# Editing a minibinder against a FabA-like protein

The target is a FabA-like protein from Rhodococcus.

Target sequence: MSAATPVATAIVIRPDADGAFEGSMVVDPDDPIFAGHYPGFPIYPGVCLAEVAHRVALTALGRPDIRLAEIESSRFLYPIAPGDRLLISGKAIGMRCAVDIHVAHQPQPVRAARVRLSFRSEDE

Starting binder: SDVVREFLHLLESELGLDVYGDTNIRIPIDEILYGKPDETTVTFTATANDYTYEIEIHRTRISDDTFRIRFIITKYRGGEEVDRKEFSRIFTN

Computed backbone of the complex, before any changes:
């Protein structure tokens, strides 16, 4: 299992008002992570969702020289499958970011994850 | 960073947590991976379905850029201990 492989999928984030943002990504059905997680029952790992949230938060905060200080809350509510389209939204204020992830399903999106992150300057 | 990803992946693997059901976890990343003391103990908890996990981390610096993390993970159901794991890994920053 190549569990240490970085998330390679492009994540598109567009800013909205007052630190809010929206974005999307498609879970690559050929992601090598699925061979090991889990054979015969592919599920996108929570760690990959945490990495997605981390990258999104860094982009949304837009600050140089910061590092993740705490995952304040990470909730995983619905399994994500190969090929699922993820709808990402959230709010970035100061050194903190809230990220919400839904799977684009009919008739409406399903909430799959909610991650709250805080950051610290590398100089502290 | 690569070390954050490696740590989170190891934690998820050993807890057996996945995206099924209602899973909640809080992780003090800075204290665990970037703490300045040569030795640090950090405790945090996670919940998944009917289970609660107490995670105790003992971080020991080996060199300027390497450290050992010893995990003690206790699994509870209904307030009763049902499993306990202990293992170590070396990380490079």
């Amino acid at each position: 299992m190549s569990a240490a492989t970085p998330v390679a999928t492009a994540i598109v984030i567009r800013p909205d008002a007052d630190g809010a943002f929206e974005g999307s990504m498609v879970v690559d059905p050929d992601d090598p992570i699925f061979a090991g997680h889990y054979p015969g029952f592919p599920i996108y790992p929570g760690v990959c969702l945490a990495e997605v949230a981390h990258r999104v938060a860094l982009t949304a905060l837009g600050r140089p020289d910061i590092r993740l200080a705490e995952i304040e809350s990470s909730r995983f509510l619905y399994p994500i499958a190969p090929g699922d389209r993820l709808l990402i939204s959230g709010k970035a204020i100061g050194m903190r970011c809230a990220v919400d992830i839904h799977v684009a399903h009919q008739p409406q999106p399903v909430r799959a994850a909610r991650v709250r992150l805080s950051f610290r300057s590398e100089d502290e | 960073s690569d070390v954050v990803r490696e740590f989170l992946h190891l934690l998820e693997s050993e807890l057996g947590l996945d995206v099924y059901g209602d899973t909640n976890i809080r992780i003090p990343i800075d204290e665990i991976l970037y703490g300045k003391p040569d030795e640090t103990t950090v405790t945090f908890t996670a919940t998944a379905n009917d289970y609660t996990y107490e995670i105790e981390i003992h971080r020991t610096r080996i060199s300027d850029d390497t450290f050992r993390i010893r995990f003690i993970i206790t699994k509870y159901r209904g307030g009763e201990e049902v499993d306990r794991k202990e293992f170590s890994r070396i990380f490079t920053n």

Every structure and binding outcome here is a computed prediction, and none has been measured.

## Round 1: R26W and I29V

The binder's Arg26, in its first strand, forms a salt bridge with target Glu70 and touches Glu72. Its Ile29, in the second helix, rests against target Leu68 and Glu70. With R26W and I29V, predicted affinity falls sharply, so the starting binder remains the working design. No reliable complex emerges; the lost charge pair, the smaller hydrophobic side chain or both may be responsible.

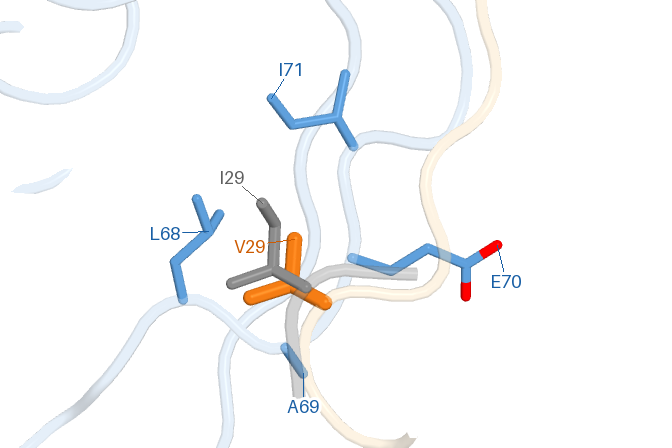
I29V near target Leu68 to Ile71, with the old side chain gray, the new one orange and target residues blue. Dashes in these pictures mark polar contacts in a single prediction; the description keeps to bonds found in a majority of the models.

## Round 2: I29S and D30N

Binder Ile29 and its helical neighbor Asp30 both hydrogen-bond through their backbones to target Ala69, and the aspartate pairs with target Arg67 and Arg120. Modelling I29S and D30N suggests far poorer binding. The binder's placement becomes uncertain, plausibly because serine gives up hydrophobic surface and asparagine cannot form salt bridges.

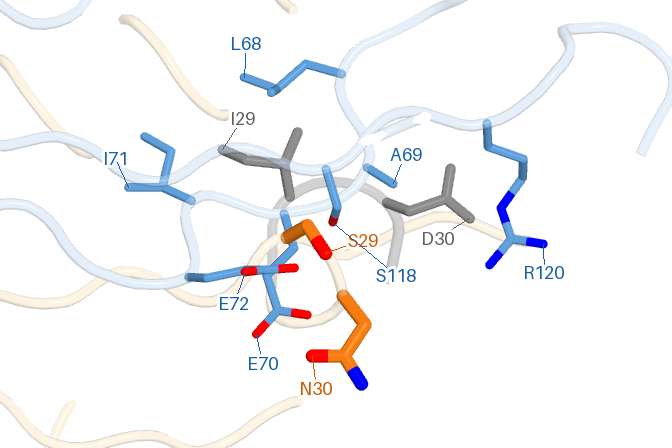
I29S and D30N, overlaid on the earlier pose, near target Leu68 to Glu72 and Arg120.

## Round 3: G21F and P28M

Binder Gly21, in a loop, grazes target Phe76 and Leu77, while Pro28, in the binder's strand, brushes target Ala69 and Glu70. With G21F and P28M, the binder is predicted to grip far worse. It finds no dependable position. Glycine permits unusual backbone angles and proline restricts them, so either may matter for shape.

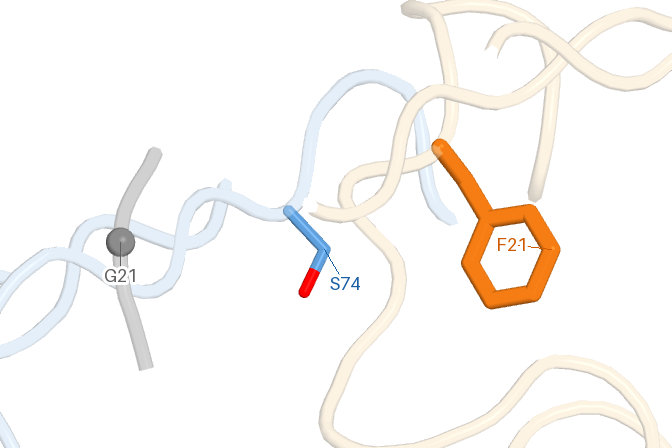
G21F, overlaid on the earlier pose, near target Ser74.

## Round 4: R5Y and H9Y

In the binder's first helix, Arg5 touches target Ala4 and Pro6 and pairs with Glu51, while His9 meets target Ala3 and Ala4. After R5Y and H9Y, affinity is expected to stay put, and neither edit is kept. Binder Tyr5 adds target Val47 and a hydrogen bond to the Thr5 backbone; binder Tyr9 meets target Met1, Ala4 and Val47. New packing may offset the lost salt bridge.

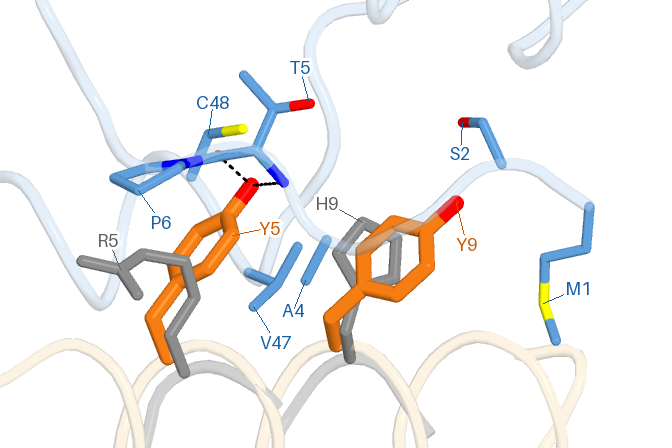
R5Y and H9Y near target Met1, Ala4, Thr5, Pro6 and Val47.

## Round 5: L8M and Y20W

Binder Leu8, in the first helix, touches target Ile71, and the loop's Tyr20 lies against target Ile43 and Pro79. Modelling L8M and Y20W suggests essentially unchanged binding, so the working design stands. The methionine shifts to target Gly46, Val47, Ala50 and Phe76, and the tryptophan adds Phe41. Binder Glu12 meanwhile loses packing against target Gly46 and Val47, perhaps cancelling the gain.

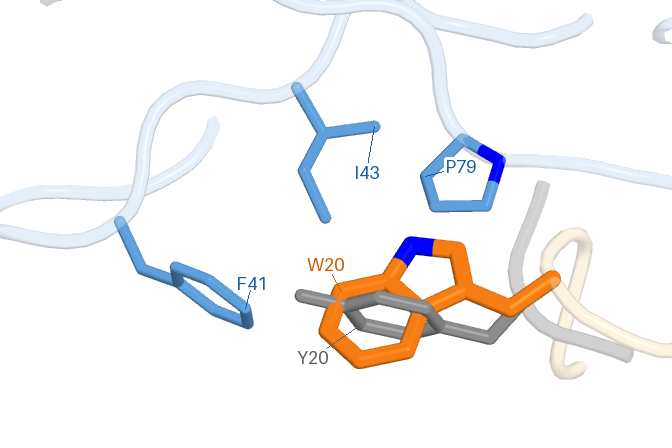
Y20W near target Phe41, Ile43 and Pro79.

## Round 6: Y20M and I27F

Binder Tyr20 contacts target Ile43 and Pro79, while the strand's Ile27 holds target Ile71 by packing and a backbone hydrogen bond. With Y20M and I27F, the predicted grip is worse. Phenylalanine preserves both interactions, but methionine trades target Pro79 for Phe41. An aromatic ring may suit that proline better, though neither edit is tested alone.

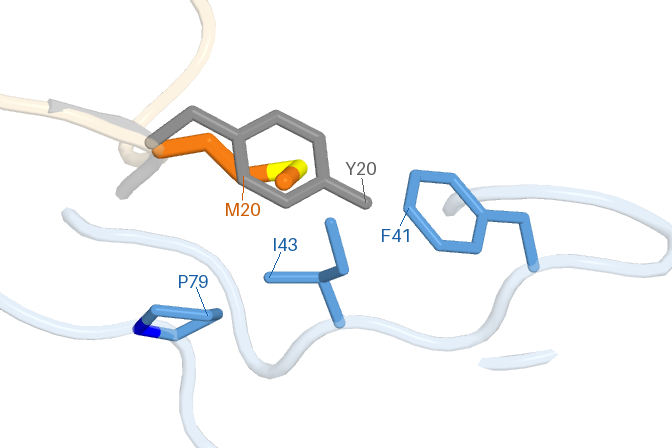
Y20M near target Phe41, Ile43 and Pro79.

## Round 7: E12R and I27V

Binder Glu12, in the first helix, lies against target Pro45 to Val47 and hydrogen-bonds to the Gly46 and Val47 backbone; binder Ile27 meets target Ile71. Given E12R and I27V, affinity is expected to decrease. Valine retains Ile71, but arginine touches only Val47. Those target residues begin a helix, whose exposed amide groups probably prefer a hydrogen-bond acceptor to a positive charge.

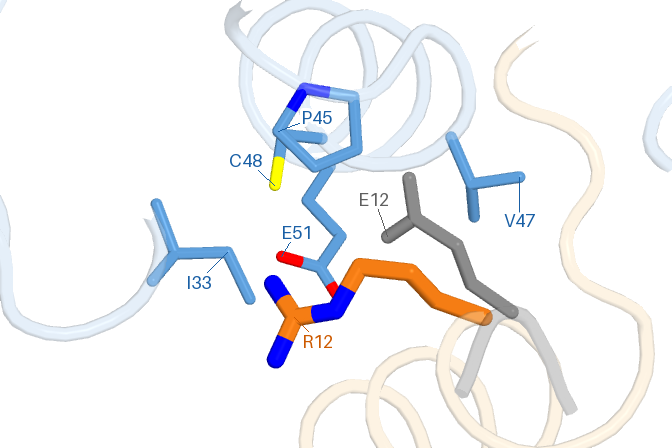
E12R near target Pro45, Val47 and Glu51, with the old binder overlaid on the new pose.

## Round 8: L8V and D30I

Binder Leu8 touches target Ile71, and binder Asp30 bridges target Arg67 and Arg120. Modelling L8V and D30I suggests much poorer binding. No trustworthy arrangement results. As in round 2, the carboxylate is gone, which hints at its importance, although shortening Leu8 may also cost packing.

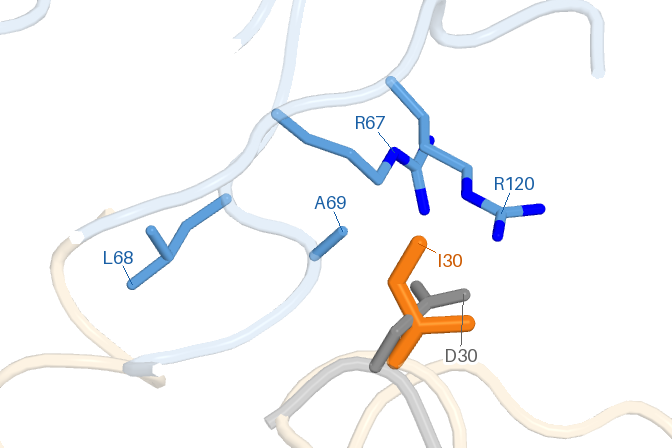
D30I near target Arg67, Leu68, Ala69 and Arg120.

## Round 9: V4I and P28M

Binder Val4, in the first helix, skims target Leu68, and binder Pro28 lightly meets target Ala69 and Glu70. With V4I and P28M, the binder is predicted to hold far more weakly. Its docking is uncertain. The edit shared with round 3 casts suspicion on losing proline.

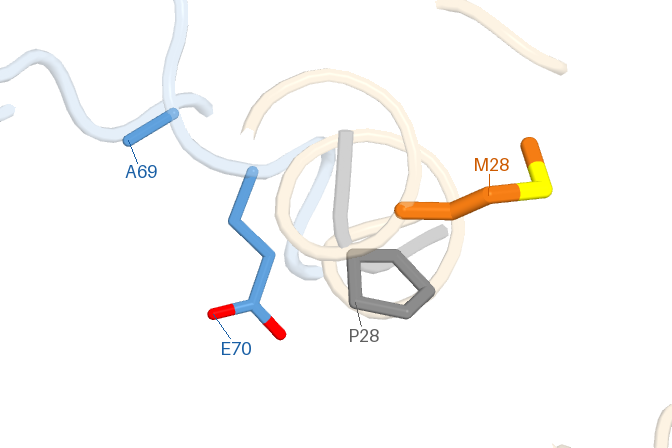
P28M, overlaid on the earlier pose, near target Ala69 and Glu70.

## Round 10: N24Q and P28S

In the binder's strand, Asn24 leans on target Arg75, and Pro28 sits at the fringe of target Ala69 and Glu70. After N24Q and P28S, expected affinity drops steeply. The complex is again poorly defined. Small serine seems no better a substitute than methionine, suggesting that proline's ring sets the turn from strand into helix.

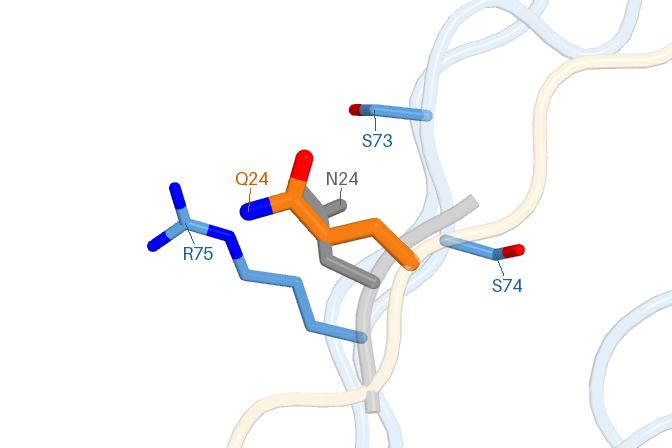
N24Q near target Ser73, Ser74 and Arg75.

## Round 11: H9R and N24E

Binder His9 touches target Ala3 and Ala4, hydrogen-bonding to the former's backbone, and binder Asn24 meets target Arg75. Modelling H9R and N24E suggests similar binding, and neither is adopted. Arginine keeps the packing without the hydrogen bond, while glutamate touches Arg75 without forming a salt bridge. Both positions appear to tolerate some change.

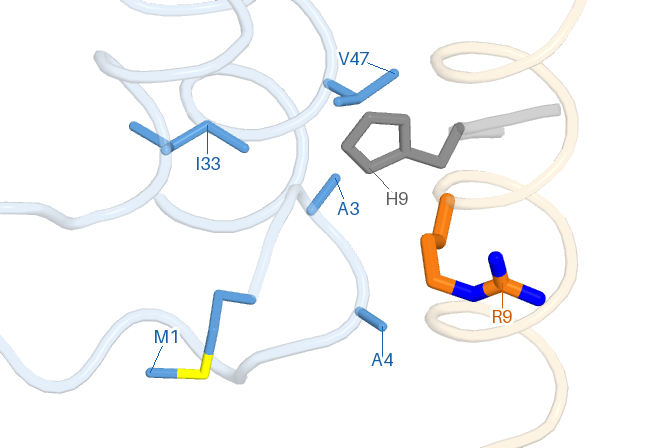
H9R near target Met1, Ala3, Ala4 and Val47.

## Round 12: D22Q and N24G

The binder's loop residue Asp22 forms a salt bridge with target Arg75, which binder Asn24 also touches. With D22Q and N24G, the modelled grip is worse. Both replacements make only glancing contacts, so releasing Arg75 is a likely cause. Binder Arg5 also loses its salt bridge to target Glu51.

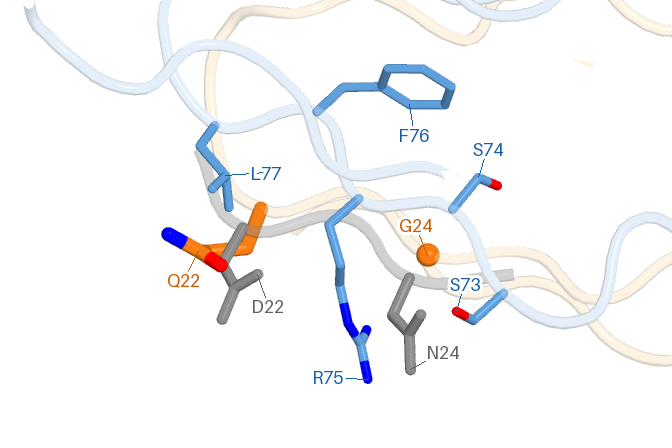
D22Q and N24G near target Ser73 to Leu77.

## Round 13: E12F and D18N

Binder Glu12 hydrogen-bonds to the backbone of target Gly46 and Val47, while the loop's Asp18 hardly reaches target Tyr38. Given E12F and D18N, affinity is expected to increase greatly, and this becomes the working design.

Binder Phe12 settles against target Gly46, Val47 and Phe76. Binder Asn18 takes over the backbone hydrogen bonds and contacts target His37, Pro45 and Val47. The edits seem complementary: one supplies hydrophobic packing while the other satisfies the start of the target helix. Their separate contributions are unknown.

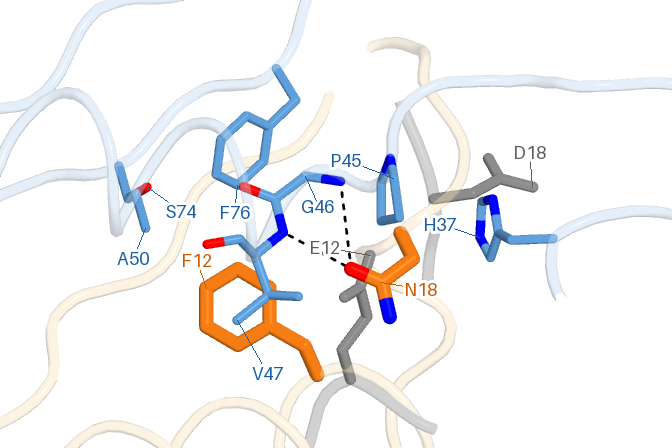
E12F and D18N near target His37, Pro45, Gly46, Val47 and Phe76.

## Round 14: I25N and R26F

In the binder's strand, Ile25 pairs backbone to backbone with target Ser74, and Arg26 engages target Glu70 and Glu72. Modelling I25N and R26F suggests far poorer binding than the new working design. No convincing complex forms. An aromatic residue removes the Glu70 salt bridge, as in round 1, and asparagine may also destabilize the strand.

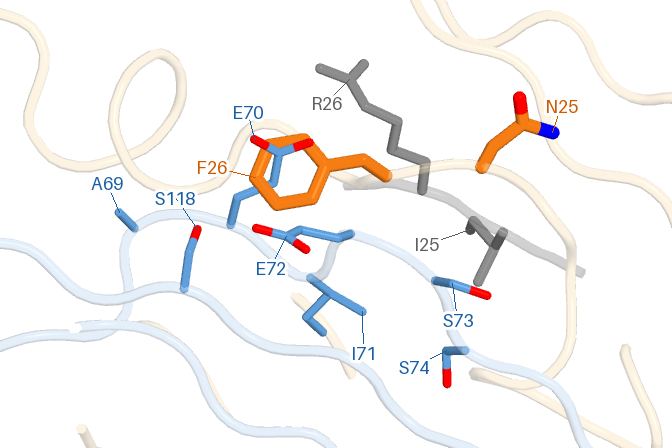
I25N and R26F, overlaid on the earlier pose, near target Ala69 to Ser74.

## Round 15: E6K and P28L

Binder Glu6, in the first helix, grazes target Ala3 and Ala4, as binder Pro28 does target Ala69 and Glu70. With E6K and P28L, the predicted grip is much worse. The binder cannot be placed reliably, as with every variant lacking this proline, although the charge reversal could contribute.

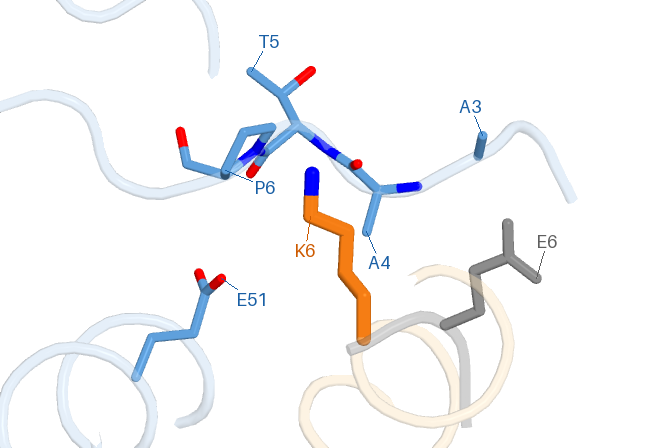
E6K, overlaid on the earlier pose, near target Ala3 to Pro6 and Glu51.

## Round 16: G16D and V19I

In the binder's loop, Gly16 has no lasting target contact, and Val19 now rests against target Tyr38. After G16D and V19I, affinity is expected to increase, and both edits are kept. The aspartate makes no steady contact either, and the isoleucine still meets Tyr38. The larger side chain may fit more snugly, but the contacts do not explain the gain.

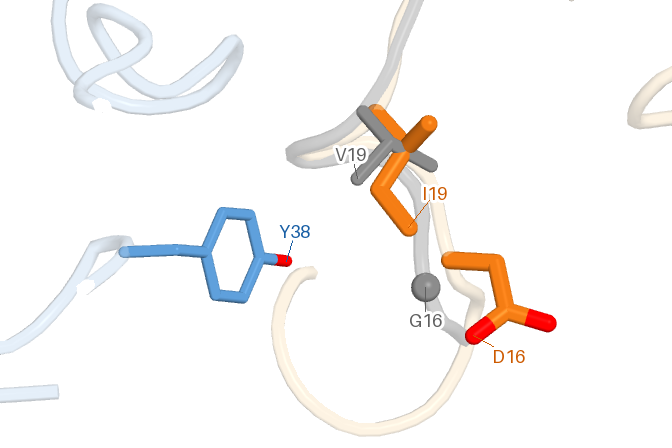
G16D and V19I, with target Tyr38.

## The final design

The best design carries E12F, G16D, D18N and V19I. It is predicted to bind far better than the start, with a confidently modelled interface.

Final binder: SDVVREFLHLLFSELDLNIYGDTNIRIPIDEILYGKPDETTVTFTATANDYTYEIEIHRTRISDDTFRIRFIITKYRGGEEVDRKEFSRIFTN

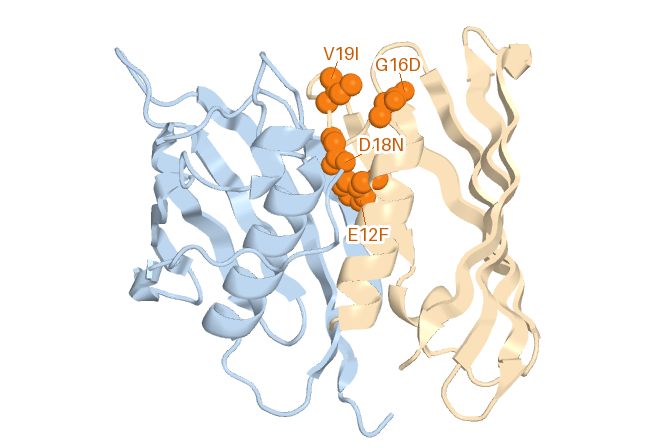
The final complex, with the target pale blue, the binder pale orange and side chains that differ from the start as orange spheres.

## What this target wants

The predictions favor a binder whose backbone, from Gly21 to Asp30, hydrogen-bonds along the target strand from Ala69 to Phe76. Complementary charges line this pairing: binder Asp22 faces target Arg75, Arg26 faces Glu70, and Asp30 faces Arg67 and Arg120. The favored designs also retain binder Pro28 and isoleucines at 25, 27 and 29.

Around target Gly46 and Val47, the predictions favor an aromatic residue at binder position 12 together with a neutral hydrogen-bond acceptor at 18. Nearby, they favor a branched hydrophobic residue at 19 against target Tyr38 and an aromatic ring at 20 against target Ile43 and Pro79. Binder positions 5 and 9 appear more forgiving.

Because all edits come in pairs, single-residue lessons are inferences. Within that limit, the predictions argue against replacing binder Pro28, removing the charges at 22, 26 or 30, or placing arginine at 12.